Biochemist: A lysine stands at the rim of a largely hydrophobic, helical site on this Bacillota ATP-cone domain-containing protein. Our starting design is a 76-residue minibinder.

Target: MGKVLLTKNNIEEYISKSQSKIYVDKNMILTSGAQDIIRNRGISIIYDKSREEKSEDAICSATEMITKQLIKILKEQHSITDEAQVKNICNLILQKINEKK

Starting binder: SNEEKEIKSEAAMLIADAIMDIAREAIANPSPENKKTKKILLAFAYALLMFVRKNGLSKEAEEKVEEAIEEVEKIN

Modelled complex:
Amino acid sequence: MGKVLLTKNNIEEYISKSQSKIYVDKNMILTSGAQDIIRNRGISIIYDKSREEKSEDAICSATEMITKQLIKILKEQHSITDEAQVKNICNLILQKINEKK
Amino acid sequence: SNEEKEIKSEAAMLIADAIMDIAREAIANPSPENKKTKKILLAFAYALLMFVRKNGLSKEAEEKVEEAIEEVEKIN
Repeated sequence: MGKVLLTKNNIEEYISKSQSKIYVDKNMILTSGAQDIIRNRGISIIYDKSREEKSEDAICSATEMITKQLIKILKEQHSITDEAQVKNICNLILQKINEKK
Repeated sequence: SNEEKEIKSEAAMLIADAIMDIAREAIANPSPENKKTKKILLAFAYALLMFVRKNGLSKEAEEKVEEAIEEVEKIN
């Protein structure tokens, strides 16, 4: 299996003006000239798509874990007794986090 | 581990940003419910601040939660 060589001369065929990321796998060779063009356009070069996705999943799980821990703390405090409204606010927080994805 | 603290710090900052968004909407859209919303958001934000400090999370996360508290305090 031959590798694909991405140079300054052909990189324009693989990117668009609205692109924010380019995924580079093991079958691609990216010259320094091509890298310069990509970076000058503000495009991020990602060599390990699975590592990026794994980090995002971990952060999402952490937001859910932290929110649940804080809900337990608020329920245990005497000054916060409206469980339905606490739940509504916590759901809204999680909704706002998801909307920014 | 340091990786776990970084993940938790990013999560805390996302939660703080969401709290600020809710507070800004409440400020822009006055409602009789704002008194309860403010009380609950303050309790949540202070609990989050204690979580950040207890777990030794990043200074950036602590500052964002403090910023969220300031924004919630502006709710009428």

Structural biologist: That lysine is the target's K96. All structures and outcomes here are computed, with no experiment behind them. Among the residues we discuss, those numbered up to 51 are the binder's and higher ones are the target's. Each round mutates the incumbent, the best design so far.

Biochemist: What does L14->R/K36->S do?

Structural biologist: L14, on the first helix, rests against T63 and I97; K36, on the second, meets Q85. Predicted affinity rises, making this the incumbent. R14 lies against I59 and forms a salt bridge with E56, while S36 only grazes Q85. The charge pairing plausibly contributes, though neither mutation is isolated.

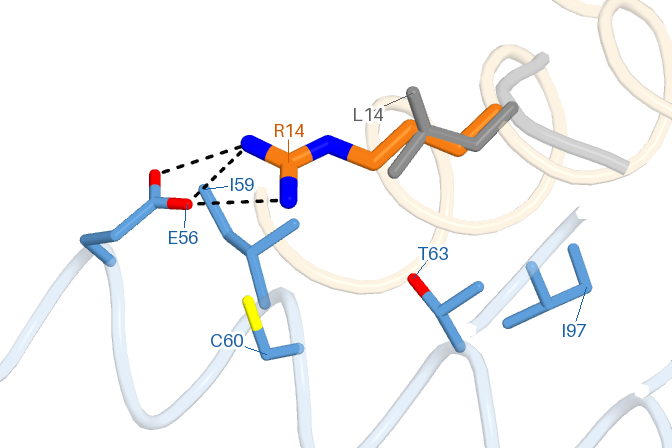
L14->R near E56 and I59, with the old side chain gray, the new one orange and target residues blue. Dashes in these pictures mark polar contacts in a single prediction; the text goes by what most predictions agree on, which may be fewer bonds.

Biochemist: And A11->L/E25->Q?

Structural biologist: A11 sits against A62 and T63, and E25 pairs with K96. This is a far poorer predicted binder. L11 adds I66, but I15 loses T63 and T67, and Q25 cannot keep the salt bridge. Leucine may crowd a close approach between helices.

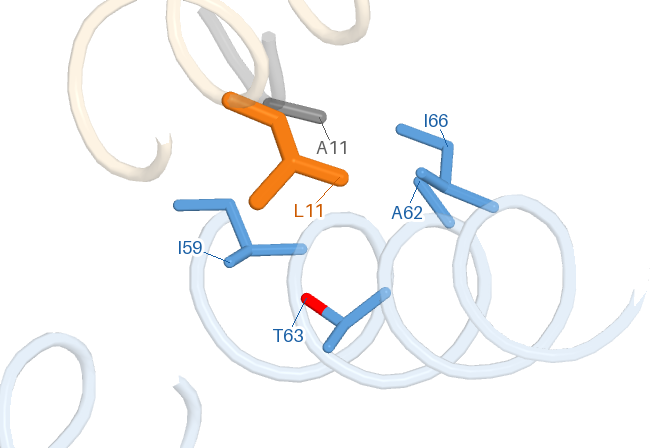
A11->L beside A62, T63 and I66.

Biochemist: What about A18->N/E25->G?

Structural biologist: A18 brushes I93, K96 and I97, while E25 holds its salt bridge. The pair is expected to hurt. N18 leans on K96, and G25 loses contact. A polar group near isoleucines or a helix-loosening glycine could be responsible.

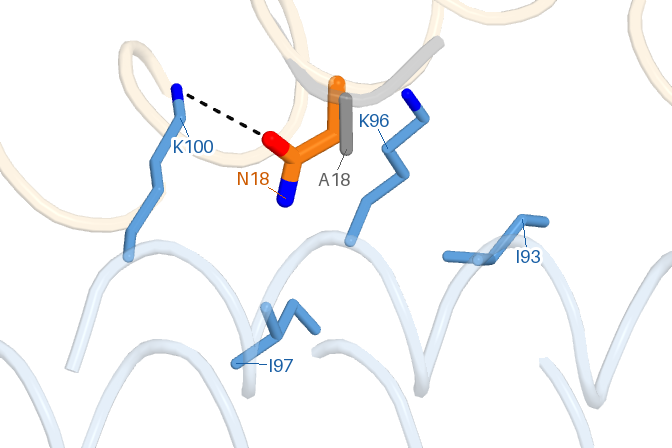
A18->N near I93, K96 and I97.

Biochemist: How does K8->F/F51->M fare?

Structural biologist: Both original residues touch I66. Predicted affinity falls. F8 turns to A62 and M65, M51 keeps I66, and I15 loses T67. The new ring may disturb neighbouring packing.

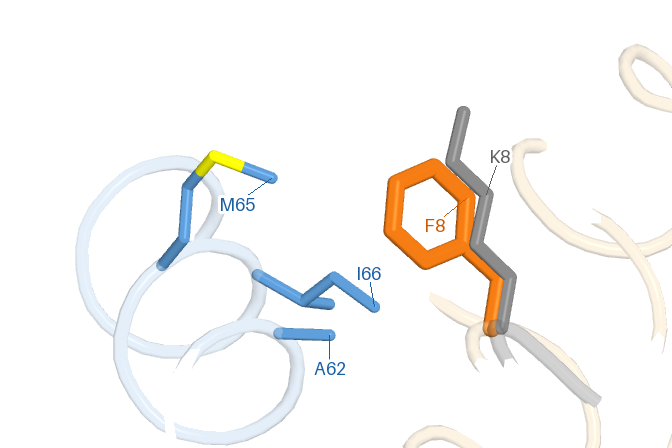
K8->F beside A62, M65 and I66.

Biochemist: Then R14->W/F44->Y?

Structural biologist: R14 pairs with E56, and F44, on the second helix, nestles among T67, L70, I71, L74 and I93. These mutations are expected to reduce affinity. W14 covers I59, C60, T63 and I97, and Y44 hydrogen-bonds to T67. Those gains may not repay losing a salt bridge and burying a hydroxyl.

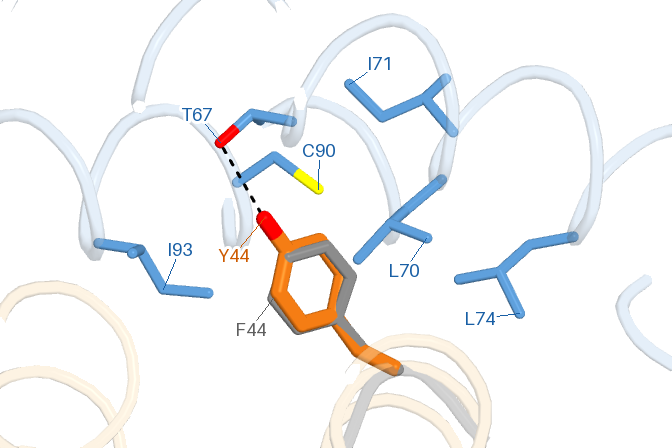
F44->Y among T67, L70, L74 and I93.

Biochemist: Suppose we take R14->L/E33->D?

Structural biologist: R14 engages E56 and I59, whereas E33 skims Q85. The result is a poorer predicted binder. L14 returns to T63 and I97, and D33 has no lasting contact. With E33 so peripheral, the missing salt bridge is the likelier cause.

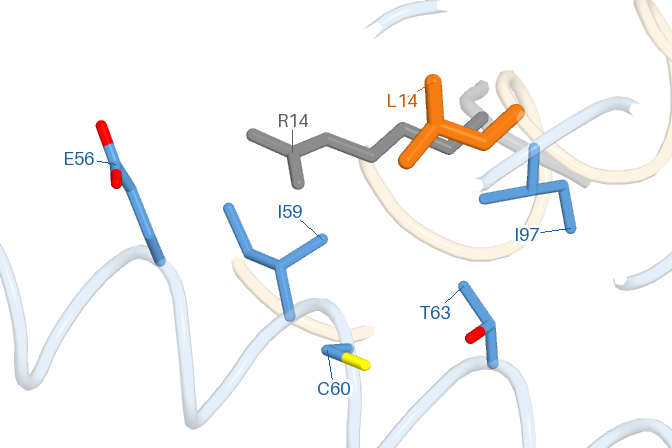
R14->L near E56, T63 and I97.

Biochemist: What happens with F44->H/F51->Y?

Structural biologist: F44 occupies its hydrophobic patch, and F51 lies on I66. Predicted affinity drops. Y51 retains I66, but H44 loses T67 and I71. A smaller, polar ring probably suits these surroundings less.

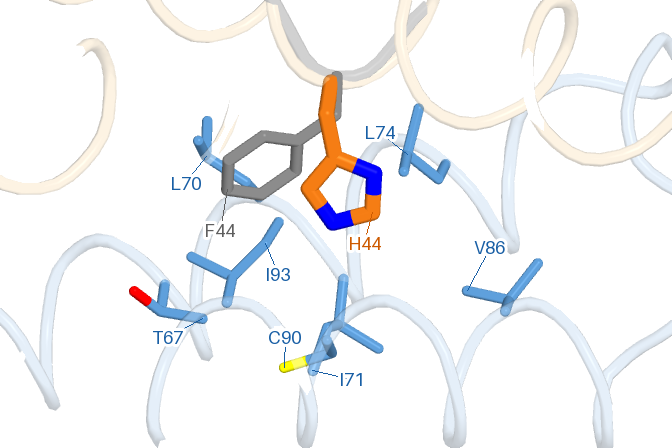
F44->H among L70, I71, L74 and I93.

Biochemist: And I7->V/A18->G?

Structural biologist: I7 contacts A58 and I59; A18 lightly meets I93, K96 and I97. Together the mutations are expected to hurt. V7 keeps both partners, while G18 merely grazes K96. Glycine may weaken both helix and packing.

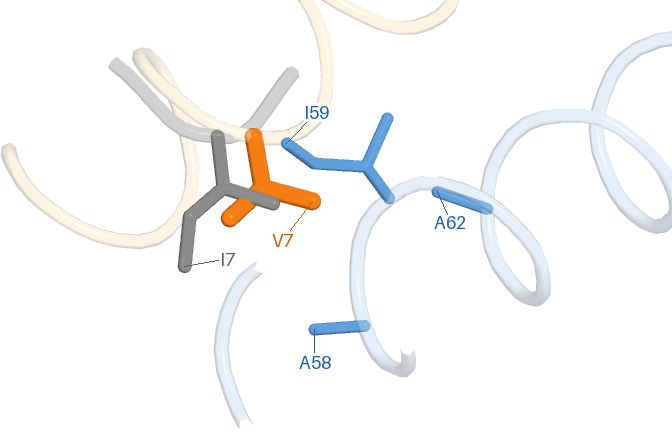
I7->V beside A58 and I59.

Biochemist: What comes of I15->N/A47->M?

Structural biologist: I15 rests on T63, I66 and T67, and A47 hardly reaches L70. Predicted affinity declines. The binder shifts, with N15 hydrogen-bonding to T63 and the I59 backbone, and M47 meeting I66, Q69 and L70. I7 leaves A58 and I59, so the polar bonds seem a poor exchange for hydrophobic fit.

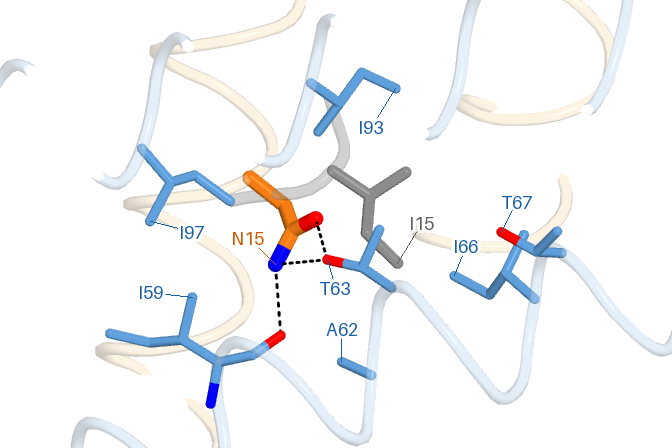
I15->N near I59, T63 and I66.

Biochemist: How about K8->L/R14->L?

Structural biologist: K8 touches I66, and R14 touches E56 and I59. This is expected to reduce affinity. L8 keeps I66, while L14 moves to T63 and I97. Another setback without the salt bridge strengthens the case for arginine.

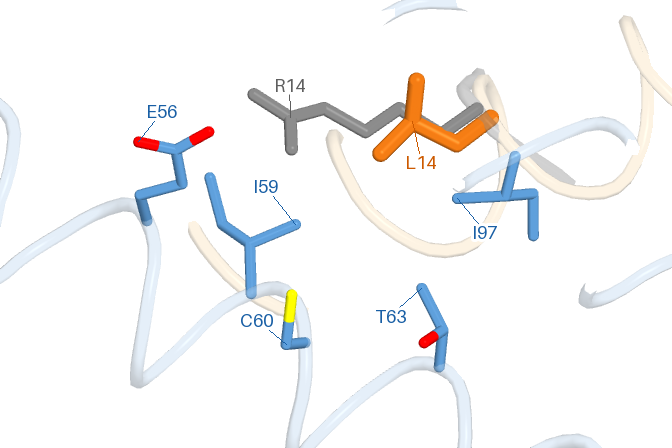
R14->L near E56, I59 and T63.

Biochemist: What does E3->Y/A47->Y give?

Structural biologist: E3, at the start of the first helix, has no stable partner, and A47 just brushes L70. This is a better predicted binder and becomes the incumbent. Y47 lies against I73, Y3 skims S55 and A58, and T37 gains a hydrogen bond to Q85. Extending hydrophobic coverage to I73 is a plausible reason, though either tyrosine could contribute.

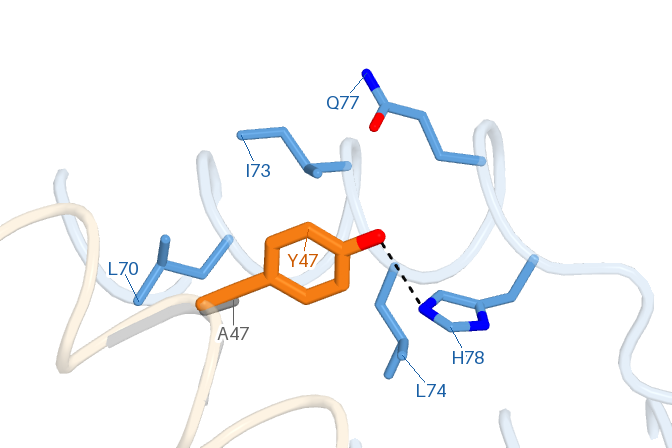
A47->Y near L70, I73 and L74.

Biochemist: And I7->V/F44->M?

Structural biologist: I7 meets A58 and I59, and F44 now contacts L70, I71, L74 and I93. Predicted affinity falls. V7 preserves its contacts, but M44 loses I71. A flexible chain may fill this space less well than a phenyl ring.

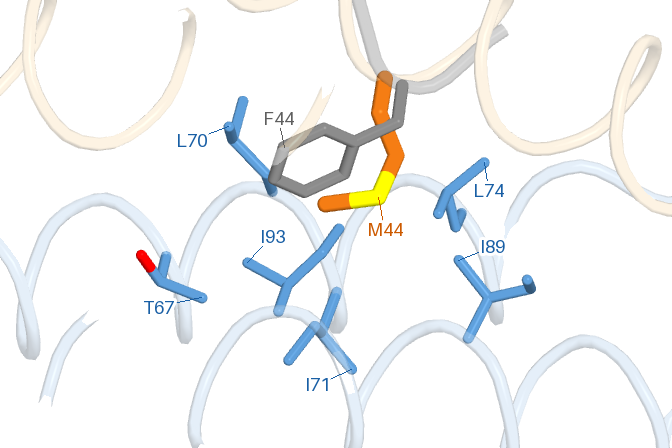
F44->M among L70, I71, L74 and I93.

Biochemist: What about M50->Q/F51->Y?

Structural biologist: M50 makes no sustained contact, and F51 covers I66. Predicted affinity is essentially unchanged, so the incumbent stays. Q50 remains free and Y51 keeps I66. That tolerance points toward histidine as the problem in the earlier F44->H/F51->Y round.

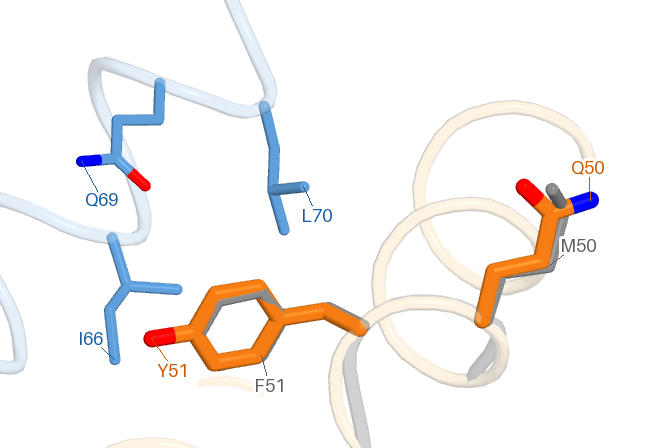
M50->Q/F51->Y near I66, Q69 and L70.

Biochemist: Then K8->N/M50->Q?

Structural biologist: K8 now only brushes I66, and M50 is off the interface. The pair is expected to make little difference. N8 settles against I66, while Q50 finds no partner. Neither original side chain seems essential.

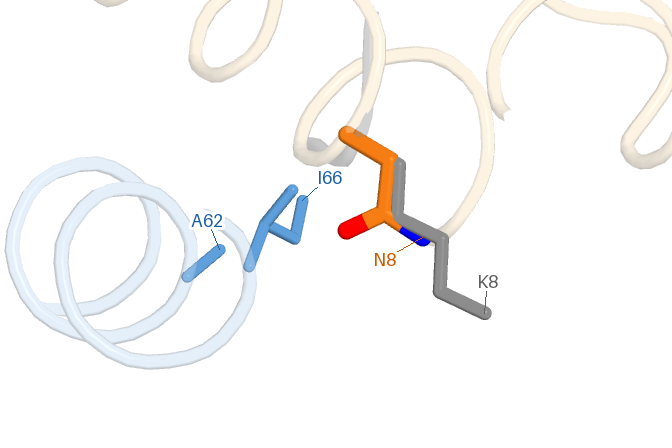
K8->N beside A62 and I66.

Biochemist: How does I7->V/A43->N do?

Structural biologist: I7 lies on A58 and I59, and A43 grazes L74. It is a comparable predicted binder. V7 holds both contacts, N43 reaches I80, and D21 pairs with K100, without net benefit. Valine seems acceptable, casting suspicion on G18 and M44 in its earlier pairings.

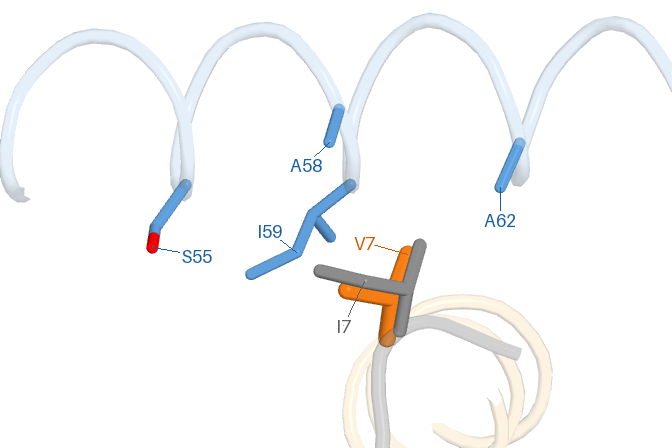
I7->V near S55, A58 and I59.

Biochemist: What follows from I15->A/L41->I?

Structural biologist: I15 spans T63, I66 and T67, while L41 touches I89. Predicted affinity falls sharply. I41 keeps I89, but A15 only skims T63, T67 and I97, and F44 loses L74. Alanine probably leaves a gap in the heart of the interface.

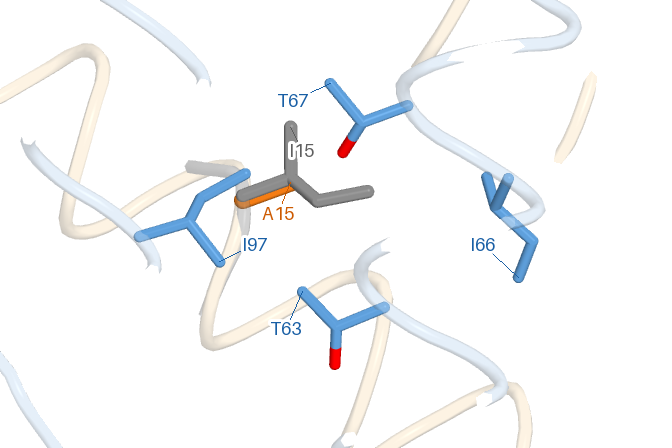
I15->A near T63, I66 and T67.

Biochemist: And D21->W/E25->D?

Structural biologist: D21 leans on K96, and E25 forms the salt bridge with it. Predicted affinity holds about level. Neither replacement keeps a steady contact, and I22 loses K96 too. This exposed bridge thus seems dispensable, suggesting that L11 and N18 mattered more than losing it in earlier rounds.

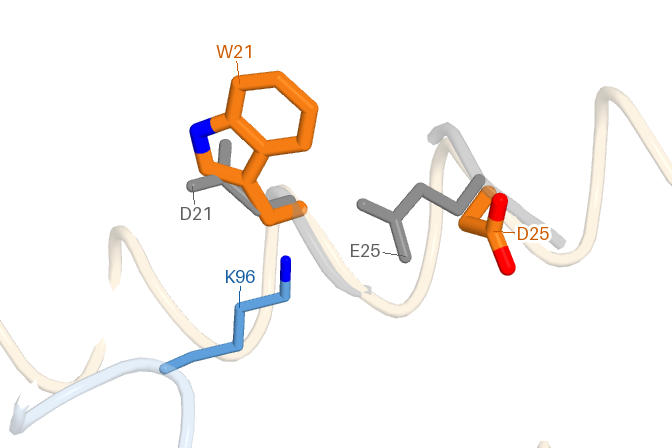
D21->W/E25->D near K96.

Biochemist: What about Y47->F/L48->V?

Structural biologist: Y47 rests on I73, and L48 on L70. The pair is expected neither to help nor to hurt appreciably. F47 contacts I73 and L74, and V48 retains L70. The tyrosine hydroxyl appears unnecessary.

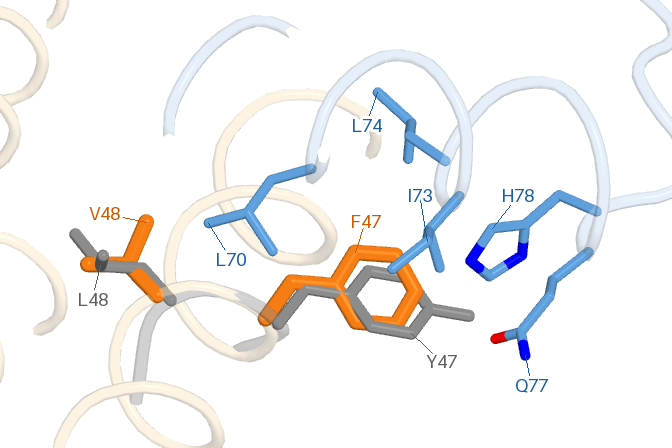
Y47->F/L48->V near L70, I73 and L74.

Biochemist: Which design is best overall?

Structural biologist: The one carrying E3->Y/L14->R/K36->S/A47->Y. It is a far better predicted binder than the start, with a confidently modelled interface.

Final binder: SNYEKEIKSEAAMRIADAIMDIAREAIANPSPENKSTKKILLAFAYYLLMFVRKNGLSKEAEEKVEEAIEEVEKIN

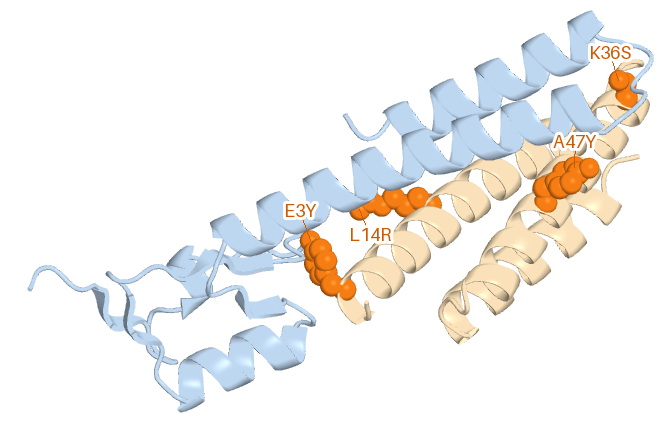
The final complex, with target pale blue, binder pale orange and side chains that differ from the start as orange spheres.

Biochemist: So what does this target want from a binder?

Structural biologist: The predictions favor a hydrophobic core, with I15 against T63, I66 and T67, and F44 among L70, I71, L74 and I93. I22 supports it at L92 and I93, as do I40 and L41 at I89. Around that core, they favor arginine at 14 facing E56, an aromatic ring at 47 over I73, and alanine at 11 and 18. Positions 7, 48 and 51 appear to accept similar side chains, and charge pairing with K96 looks optional.

Since the mutations come in pairs, individual effects remain inferences. With that caveat, the predictions argue against bulk at 11, a small or polar residue at 15, asparagine or glycine at 18, a hydrophobic replacement for R14, and tyrosine, histidine or methionine at 44.